# Fitting a minibinder to a methyltransferase's strand edge

How can a small protein grip a surface that mixes exposed backbone, oily side chains and positive charges? Polar groups need new partners when they lose their water, while nonpolar ones need a matching shape. That is the problem this site on a type 11 methyltransferase from Desulfovibrionaceae poses for a 90-residue minibinder.

Target sequence: MKKRIRQCFSKAAASYSDAAAVQRDVAARCAALCPCGRYDNVLDIGSGVGFLHGELEQRIEFVKYISLDLVHPMLLEQRKVNKALLVTADGENLPLRDGTFDLLASSSAMQWYSDPQKSIPESFKVLKHGGKFSIAVFIKGTLGELADVSLKTGFGSVKELKDGAFYKDIFSNISGLSVDFVLEKHEVYFSSVKDFLRKHKMTGAVASSGSISWGKEKYLRFVEEYEKLYRGDAGIRATYEVLLAYGEKS

Starting binder: MSEAEKFLERLKEVFERNPGVRAEVSSSEKSPILRVFLDDEEFLLIIVNSTGGHINYYSPTNGSFVYDFSDYEKGFEKLIKYLKLFKIPI

Co-folded model of the target and the binder:
Amino acid sequence: MKKRIRQCFSKAAASYSDAAAVQRDVAARCAALCPCGRYDNVLDIGSGVGFLHGELEQRIEFVKYISLDLVHPMLLEQRKVNKALLVTADGENLPLRDGTFDLLASSSAMQWYSDPQKSIPESFKVLKHGGKFSIAVFIKGTLGELADVSLKTGFGSVKELKDGAFYKDIFSNISGLSVDFVLEKHEVYFSSVKDFLRKHKMTGAVASSGSISWGKEKYLRFVEEYEKLYRGDAGIRATYEVLLAYGEKS
Amino acid sequence: MSEAEKFLERLKEVFERNPGVRAEVSSSEKSPILRVFLDDEEFLLIIVNSTGGHINYYSPTNGSFVYDFSDYEKGFEKLIKYLKLFKIPI
């Protein structure tokens, strides 16, 4: 999985910012839940091309910002627009000392974790007592239209995501953590199914598909069925379900 | 000695204050390198580009990172504060 994630997102790094409209919107929501104020040490886990950094910069003051991502080319894109320490590392194995960060932030990244029940609590060890956090994660229901049509046609696949209750249970069981949750549905419209699939590929979010080839016949049936079922006045619909988790560590 | 080499020699001195830590600066006019060892095992490699303001950091166990700065003195002080956030002897 992590090798596949690196490969897919590396290929997408140059085009990500142009195609990742929903990820940009989710980063803005994640930043909005962070209390205004000054944060000396900020950790951004799964920072990618730096959407969350850009949103946080408009809301908070900070001194040191660490942008951590598994995918080196994504950080090189971020380097063009952000001042930060850019760390290529695995978010499930942080190279950072316990109790050193004032803000722990992550947007659109933790859904890729191999062992979130272990890794998420471990990540909170880097947060100081009195430190704040804001996290946005995609949950079950995301790309439900794609999943439905894929099942009907045998074309494509969608990563199986955990539901909101799964993550709520993890956060609620972290000792000393005061957490609040928001569930958001983001409906995005595309001019065509072909446009949606192209932009979806341009974000690199196809890592879960592997190297499966479905062929032209299944592709054409997929496009036809998706258009039939999910075309509305604003275009074809793609749905993203987001859990926002925010609060502080006592 | 270049500004980049002077930067790395200062950083070597900071690391070597720690027990069991040894560091080596290998000169290059364009990209001088600092290698840092704990009990003879390398845990950190730092490259400073000759233009200054760009550090590549490579660790066998902790991933890699990039740090950009425009002023050698302010860049040095801020880098030390960043490195103290990592699981390394400094």
């Amino acid at each position: 999985m992590k090798k596949r994630i690196r490969q897919c997102f590396s290929k997408a790094a140059a085009s990500y910012s142009d195609a990742a409209a929903v990820q940009r919107d989710v980063a803005a929501r994640c930043a909005a839940l962070c209390p205004c104020g000054r944060y000396d040490n900020v950790l951004d886990i799964g920072s990618g091309v730096g959407f969350l950094h850009g949103e946080l910069e408009q809301r908070i003051e900070f001194v040191k910002y660490i942008s951590l991502d598994l995918v080196h080319p994504m950080l090189l894109e971020q380097r063009k627009v952000n001042k930060a320490l850019l760390v290529t590392a695995d978010g499930e194995n942080l190279p950072l000392r316990d109790g050193t960060f004032d803000l722990l932030a992550s947007s659109s990244a933790m859904q890729w974790y191999s062992d979130p029940q272990k890794s998420i609590p471990e990540s909170f060890k880097v947060l100081k007592h009195g430190g704040k956090f804001s996290i946005a994660v995609f949950i079950k229901g995301t790309l439900g239209e794609l999943a439905d049509v894929s099942l009907k046609t045998g074309f494509g696949s969608v990563k199986e995501l955990k539901d909101g209750a799964f993550y709520k249970d993890i956060f609620s069981n972290i000792s000393g953590l005061s957490v609040d949750f928001v569930l958001e549905k983001h409906e995005v419209y595309f001019s065509s199914v072909k446009d949606f699939l192209r932009k979806h590929k341009m974000t690199g979010a196809v890592a879960s598909s592997g190297s499966i080839s479905w062929g032209k016949e299944k592709y054409l049936r997929f496009v036809e069925e998706y258009e039939k079922l999910y075309r509305g006045d604003a275009g074809i619909r793609a749905t993203y379900e987001v859990l926002l988790a925010y609060g502080e560590k006592s | 000695m270049s500004e980049a080499e002077k930067f790395l020699e200062r950083l070597k001195e900071v690391f070597e204050r720690n027990p069991g830590v040894r560091a080596e600066v290998s000169s290059s006019e364009k990209s001088p390198i600092l290698r840092v060892f704990l009990d003879d095992e390398e845990f950190l490699l730092i490259i400073v580009n000759s233009t200054g303001g760009h550090i590549n950091y490579y660790s066998p166990t902790n991933g890699s990172f990039v740090y950009d700065f425009s002023d050698y003195e302010k860049g040095f002080e801020k880098l030390i504060k960043y490195l103290k956030l990592f699981k390394i002897p400094i």

All structures and effects on binding here are computed, not measured. Each step edits the template, meaning the best binder so far.

## The pairing strand and its neighbours

Q: Binder Ile88, in the terminal loop, hydrogen-bonds through its backbone to target Arg97. Would the binder bind better or worse after I88D?

A: Worse, by prediction, and no reliable bound arrangement emerges. Aspartate might seem a natural partner for arginine, but its charge may unsettle the loop that presents the backbone.

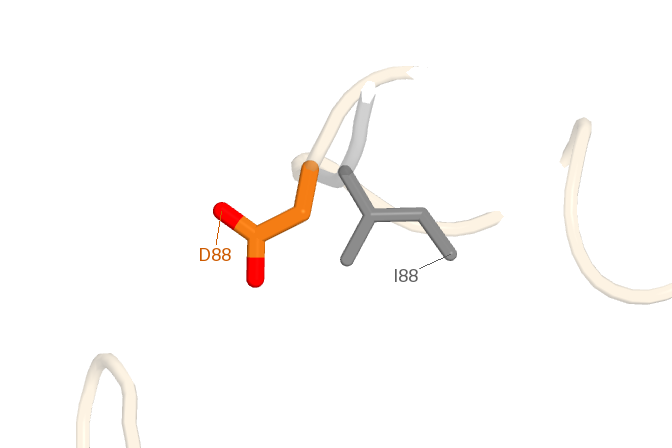
I88D, with the old side chain gray and the new one orange; target residues, blue in close-ups, are too distant to appear here. Throughout, dashed lines are the polar contacts of just the one model drawn; the text follows the consensus of the predictions, so the two can differ.

Q: Binder Ser64 pairs backbones with target Thr88, and binder Phe65 rests on target Leu85 and Val87. Binder Lys87 hydrogen-bonds to target Leu94 and Pro95 and touches Pro95 and Leu96. How does S64L/F65K/K87W alter recognition of the target?

A: Predicted recognition worsens greatly, leaving the binder's placement uncertain. Putting lysine against a nonpolar patch is a plausible cause, though the edits cannot be separated.

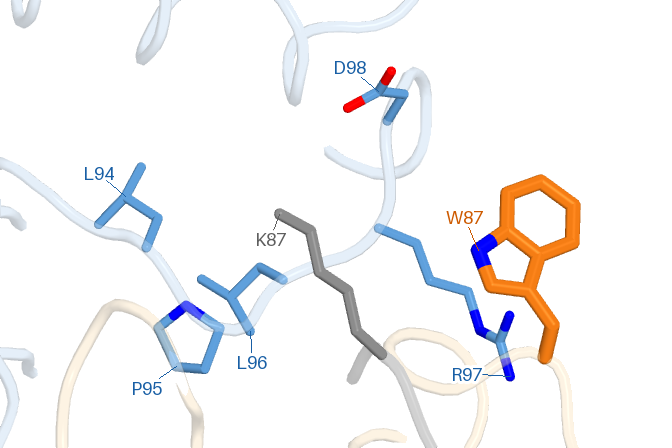
K87W, overlaid on the template's pose, with target residues Leu94 through Asp98.

Q: Binder Asn62 touches target Pro95, binder Ser64 pairs with target Thr88, and binder Asp68 forms a salt bridge with target Arg79. How would you characterise binding after N62Q/S64Y/D68T?

A: Severely impaired in the model, which finds no convincing complex. Losing the salt bridge could contribute, as could the added bulk.

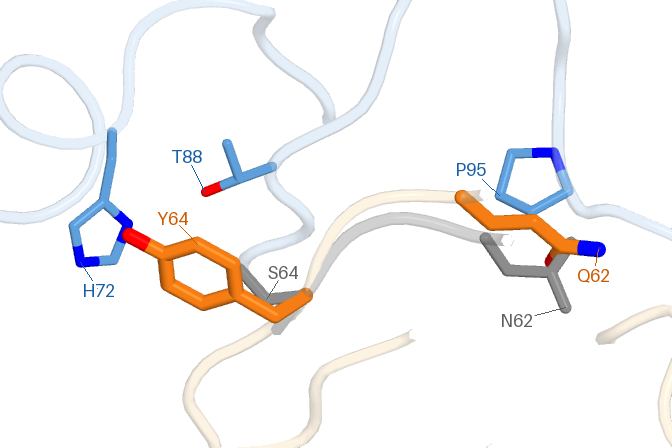
S64Y and N62Q with target His72, Thr88 and Pro95.

Q: Binder Phe65 and Tyr67 both lie against target Leu85, while binder Lys81 touches target Lys64. Would F65M/Y67E/K81F compromise the binder's hold?

A: Yes, a much weaker hold is predicted, with no dependable docking. Removing both rings from the strand may uncover the nonpolar patch, but no single edit can be blamed.

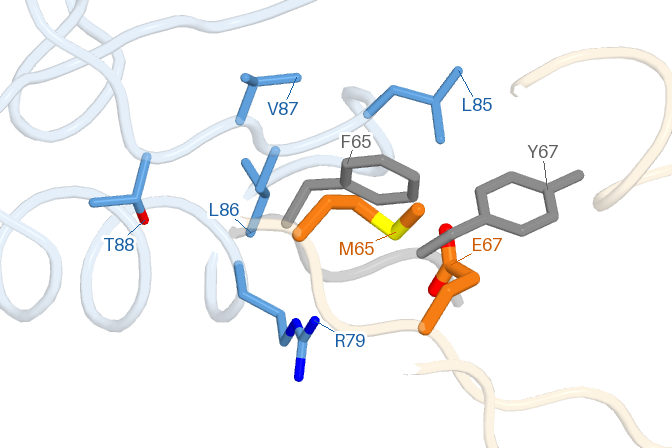
F65M and Y67E with target Arg79 and Leu85 through Thr88.

## The contact helix and flanking loops

Q: Binder Lys81 meets target Lys64, and binder Leu85 nestles among target Asn41, Thr100 and Phe101. Binder Phe86 covers target Ile66, Leu85, Val87, Pro95 and Leu96. Would binding be better or worse after K81R/L85R/F86D?

A: Far worse, the calculation suggests, and the new contacts cannot be trusted. Burying charges where two hydrophobic side chains sat probably costs too much.

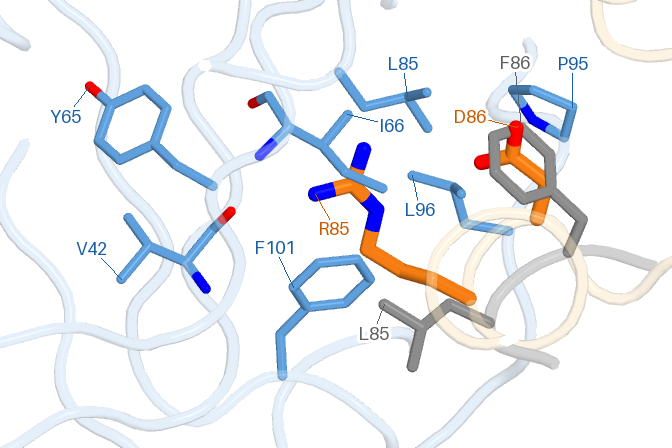
L85R and F86D, overlaid on the template's pose, with target Ile66, Leu85, Pro95, Leu96 and Phe101.

Q: Binder Gly63, in the loop before the pairing strand, only grazes target Thr88. How does G63S alter recognition?

A: Modelled recognition worsens, even though the serine gains contact with target Ala89. The contacts do not explain this; perhaps the loop needs a backbone shape that glycine adopts more easily.

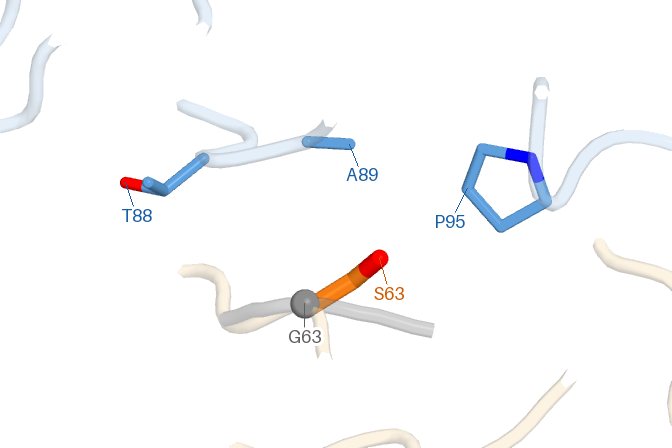
G63S with target Thr88, Ala89 and Pro95.

Q: Binder Leu85, at the helix's end, touches target Asn41, Thr100 and Phe101 and pairs backbones with target Arg97. What is the binding outcome of L85T?

A: Greatly impaired binding is expected, with no well-defined complex. Threonine is shorter, more polar and less suited to helices, so it probably fills this hollow poorly.

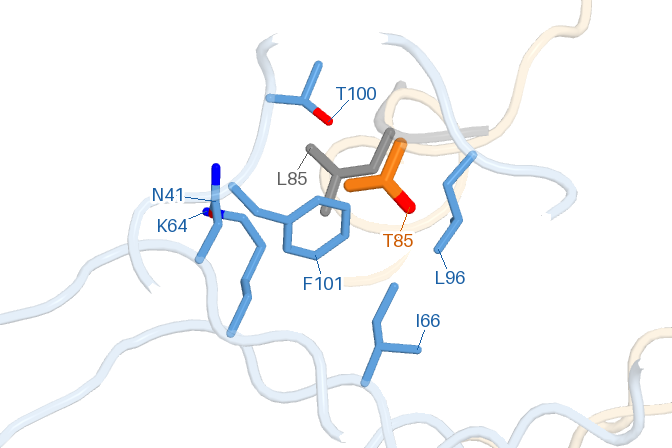
L85T, overlaid on the template's pose, with target Asn41, Ile66, Thr100 and Phe101.

Q: Binder Lys81, on the helix, lies against target Lys64. Would K81N compromise the hold?

A: Unlikely; the hold is predicted to tighten, and this variant becomes the template. Asparagine only brushes target Lys64, while binder Pro60 gains contact with target Leu94, and binder Leu85 with target Ile66. Relief of repulsion between the lysines is a reasonable explanation.

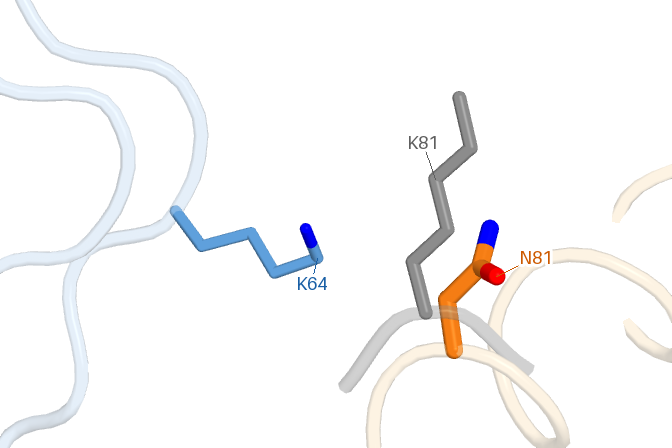
K81N with target Lys64.

## Where strand and helix meet the target's sheet

Q: Binder Leu8 has no lasting target contact, binder Val66 touches and pairs backbones with target Leu86, and binder Asn81 skims target Lys64. Would binding be better or worse after L8A/V66I/N81G?

A: Better, by prediction, so all three enter the template. Binder Ile66 keeps the backbone bond and reaches target Arg79, while binder Ala8 and Gly81 offer little or no contact. Binder Tyr67 regains target Leu85, and binder Tyr82 regains target Tyr65 and Ile66, although the previous step's new contacts disappear. The larger isoleucine may seat the strand better, but its share is not isolated.

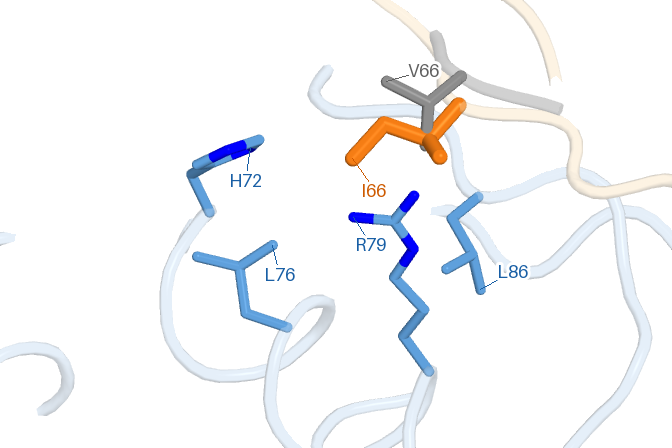
V66I with target His72, Leu76, Arg79 and Leu86.

Q: Binder Lys84, on the helix, offers a backbone hydrogen bond to target Arg97. How does K84I alter recognition?

A: Recognition worsens in the model. The bond survives, but binder Tyr67 loses target Leu85. Isoleucine branches close to the backbone and may disturb the helix enough to shift the interface.

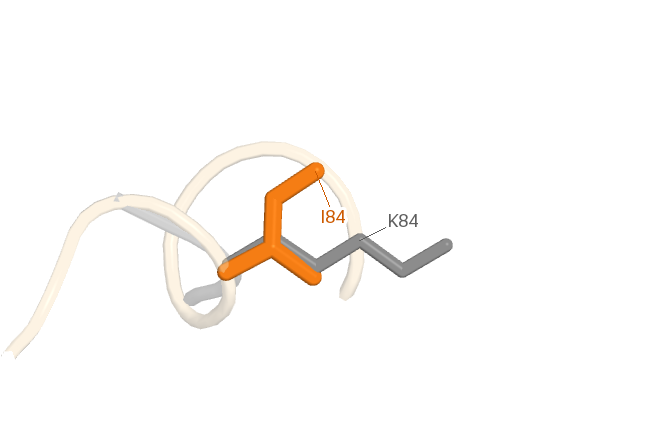
K84I, with no target residue near enough to draw.

Q: Binder Tyr67 leans on target Leu85. How would you characterise binding after Y67I?

A: Predicted binding is essentially unchanged, and the template keeps tyrosine. Isoleucine covers the same leucine, suggesting that a ring is optional here. Elsewhere, binder Leu85 loses target Thr100, and binder Lys87 loses target Arg97.

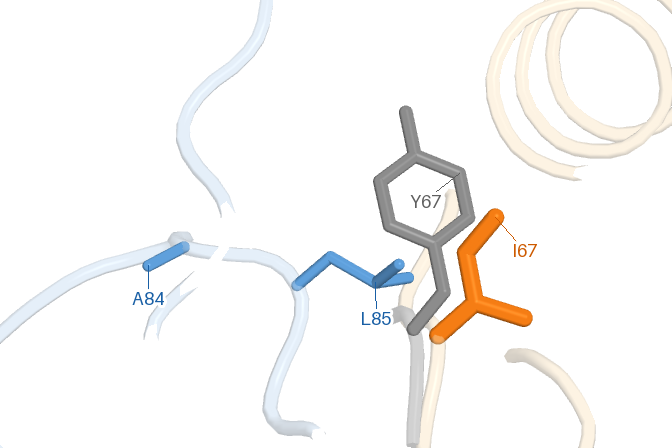
Y67I with target Ala84 and Leu85.

Q: Binder Tyr82 spans target Lys64, Ile66 and Leu85 and hydrogen-bonds to the backbone of target Tyr65. Would Y82T compromise the hold?

A: Yes, the computed hold weakens. Threonine retains only target Leu85, and binder Tyr67 and Phe86 also lose packing. Although it has a hydroxyl, threonine is probably too short to deliver it to the target's backbone.

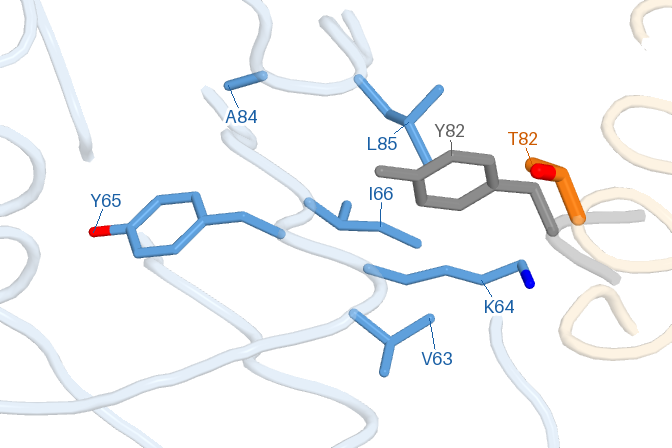
Y82T with target Lys64, Tyr65, Ile66 and Leu85.

Q: Binder Ser64 shares a backbone hydrogen bond with target Thr88. Would binding be better or worse after S64V?

A: Neither; predicted binding is similar, and serine stays. Valine makes the same bond, presumably because it suits a strand and the pairing needs no side-chain hydroxyl.

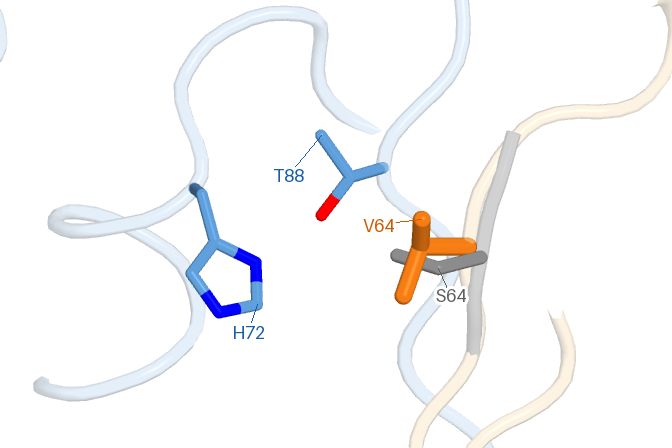
S64V with target His72 and Thr88.

## The helix end and terminal loop

Q: Binder Phe86 covers target Ile66, Leu85, Val87, Pro95 and Leu96, and its backbone bonds to target Arg97. How does F86M alter recognition?

A: Modelled recognition is about the same, so phenylalanine stays. Methionine keeps the backbone bond without the ring's steady packing. New contacts from binder Ile66 to target Leu86 and from binder Leu85 to target Lys64 may compensate, but they hardly explain such tolerance.

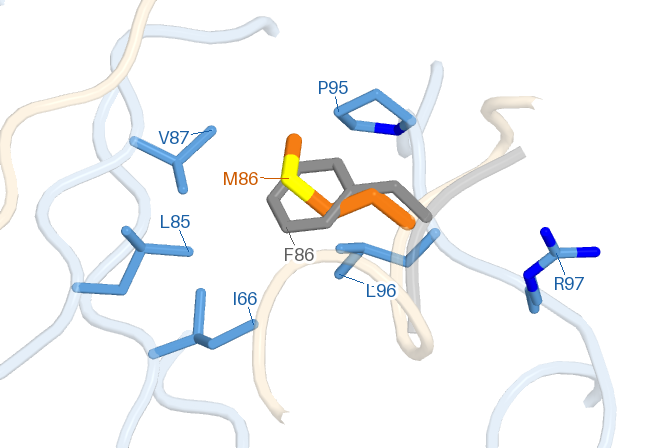
F86M with target Ile66, Leu85, Val87 and Pro95 through Arg97.

Q: Binder Leu85 still sits among target Asn41, Thr100 and Phe101. What is the binding outcome of L85R alone?

A: Severely impaired, by prediction, with no credible placement on the target. As both short threonine and long arginine fare badly, this spot seems to need leucine's nonpolar character and shape.

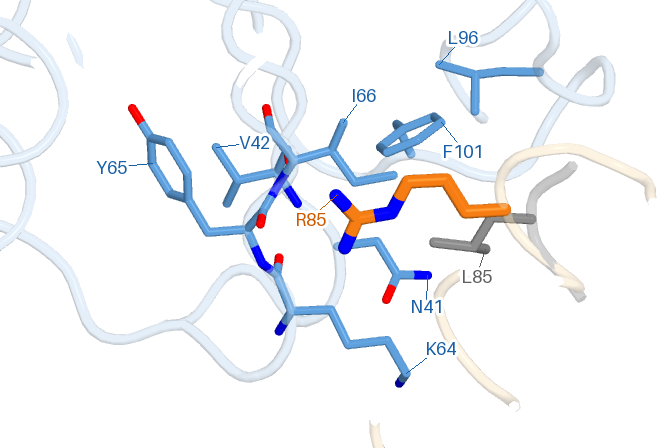
L85R, overlaid on the template's pose, with target Asn41, Lys64, Ile66, Leu96 and Phe101.

Q: Binder Tyr82 contacts target Lys64, Tyr65, Ile66 and Leu85. Would Y82I compromise the hold?

A: Yes, a weaker hold is expected. Isoleucine reaches only target Leu85, and binder Ile66 and Leu85 lose contacts, although binder Pro60 gains target Asn93 and Leu94. Polar and nonpolar replacements both fall short, which points to tyrosine's reach.

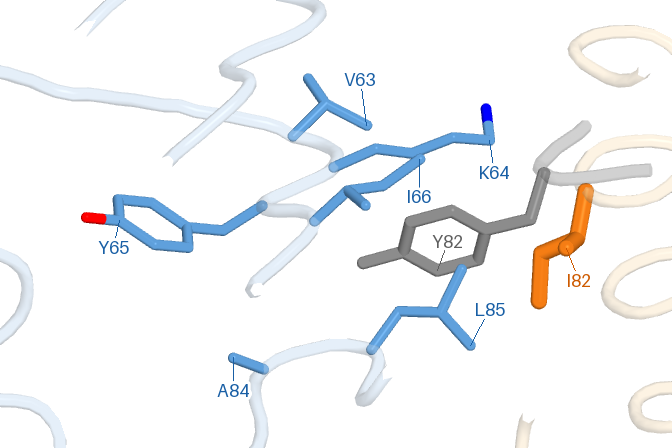
Y82I with target Lys64, Tyr65, Ile66 and Leu85.

Q: Binder Ile88 meets target Arg97 through a backbone hydrogen bond. Would binding be better or worse after I88L?

A: Better, according to the model, and leucine joins the template. The bond persists and binder Lys87 loses its packing against target Arg97, so the contacts do not explain the gain. Leucine may ease the loop's geometry while remaining nonpolar, unlike aspartate.

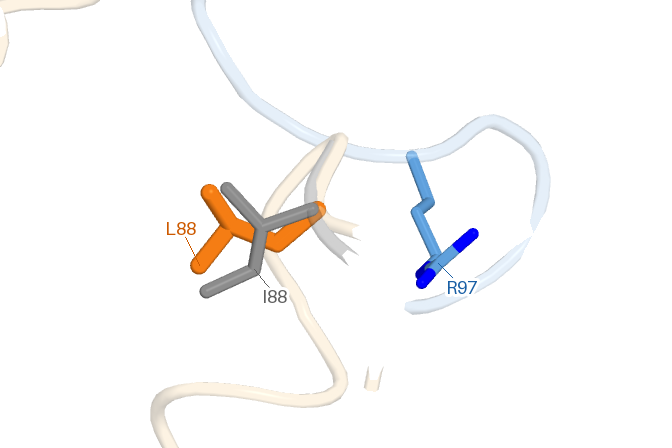
I88L with target Arg97.

## The whole interface

The best design carries L8A/V66I/K81G/I88L and is predicted to bind far better than the start, with a confidently modelled interface.

Final binder: MSEAEKFAERLKEVFERNPGVRAEVSSSEKSPILRVFLDDEEFLLIIVNSTGGHINYYSPTNGSFIYDFSDYEKGFEKLIGYLKLFKLPI

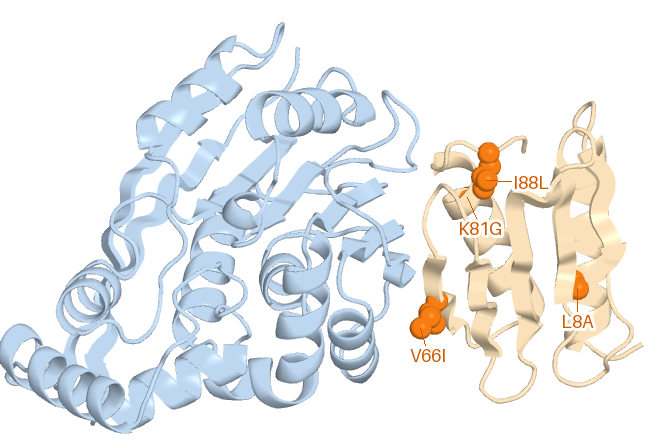
The final complex, with the target pale blue, the binder pale orange and the side chains that differ from the start as orange spheres.

The predictions favor a binder that satisfies the target's exposed backbone: binder positions 64 and 66 pair with target Thr88 and Leu86, and binder positions 85 and 87 with target Arg97 and Pro95. Among binder side chains, the clearest preferences are leucine at 85 and tyrosine at 82, whose long ring combines packing with a hydrogen bond. Binder Phe65 and the salt-bridging Asp68 seem worth keeping, as does Ile66, though the evidence for each comes from combined edits.

Elsewhere on the binder, the predictions favor glycine at 63, leucine at 88 and a small, uncharged residue at 81, opposite target Lys64. They tolerate valine at 64, isoleucine at 67 and methionine at 86. They argue against aspartate at 88, isoleucine at 84, a shorter side chain at 82 and, above all, a polar or charged replacement for the binder's Leu85.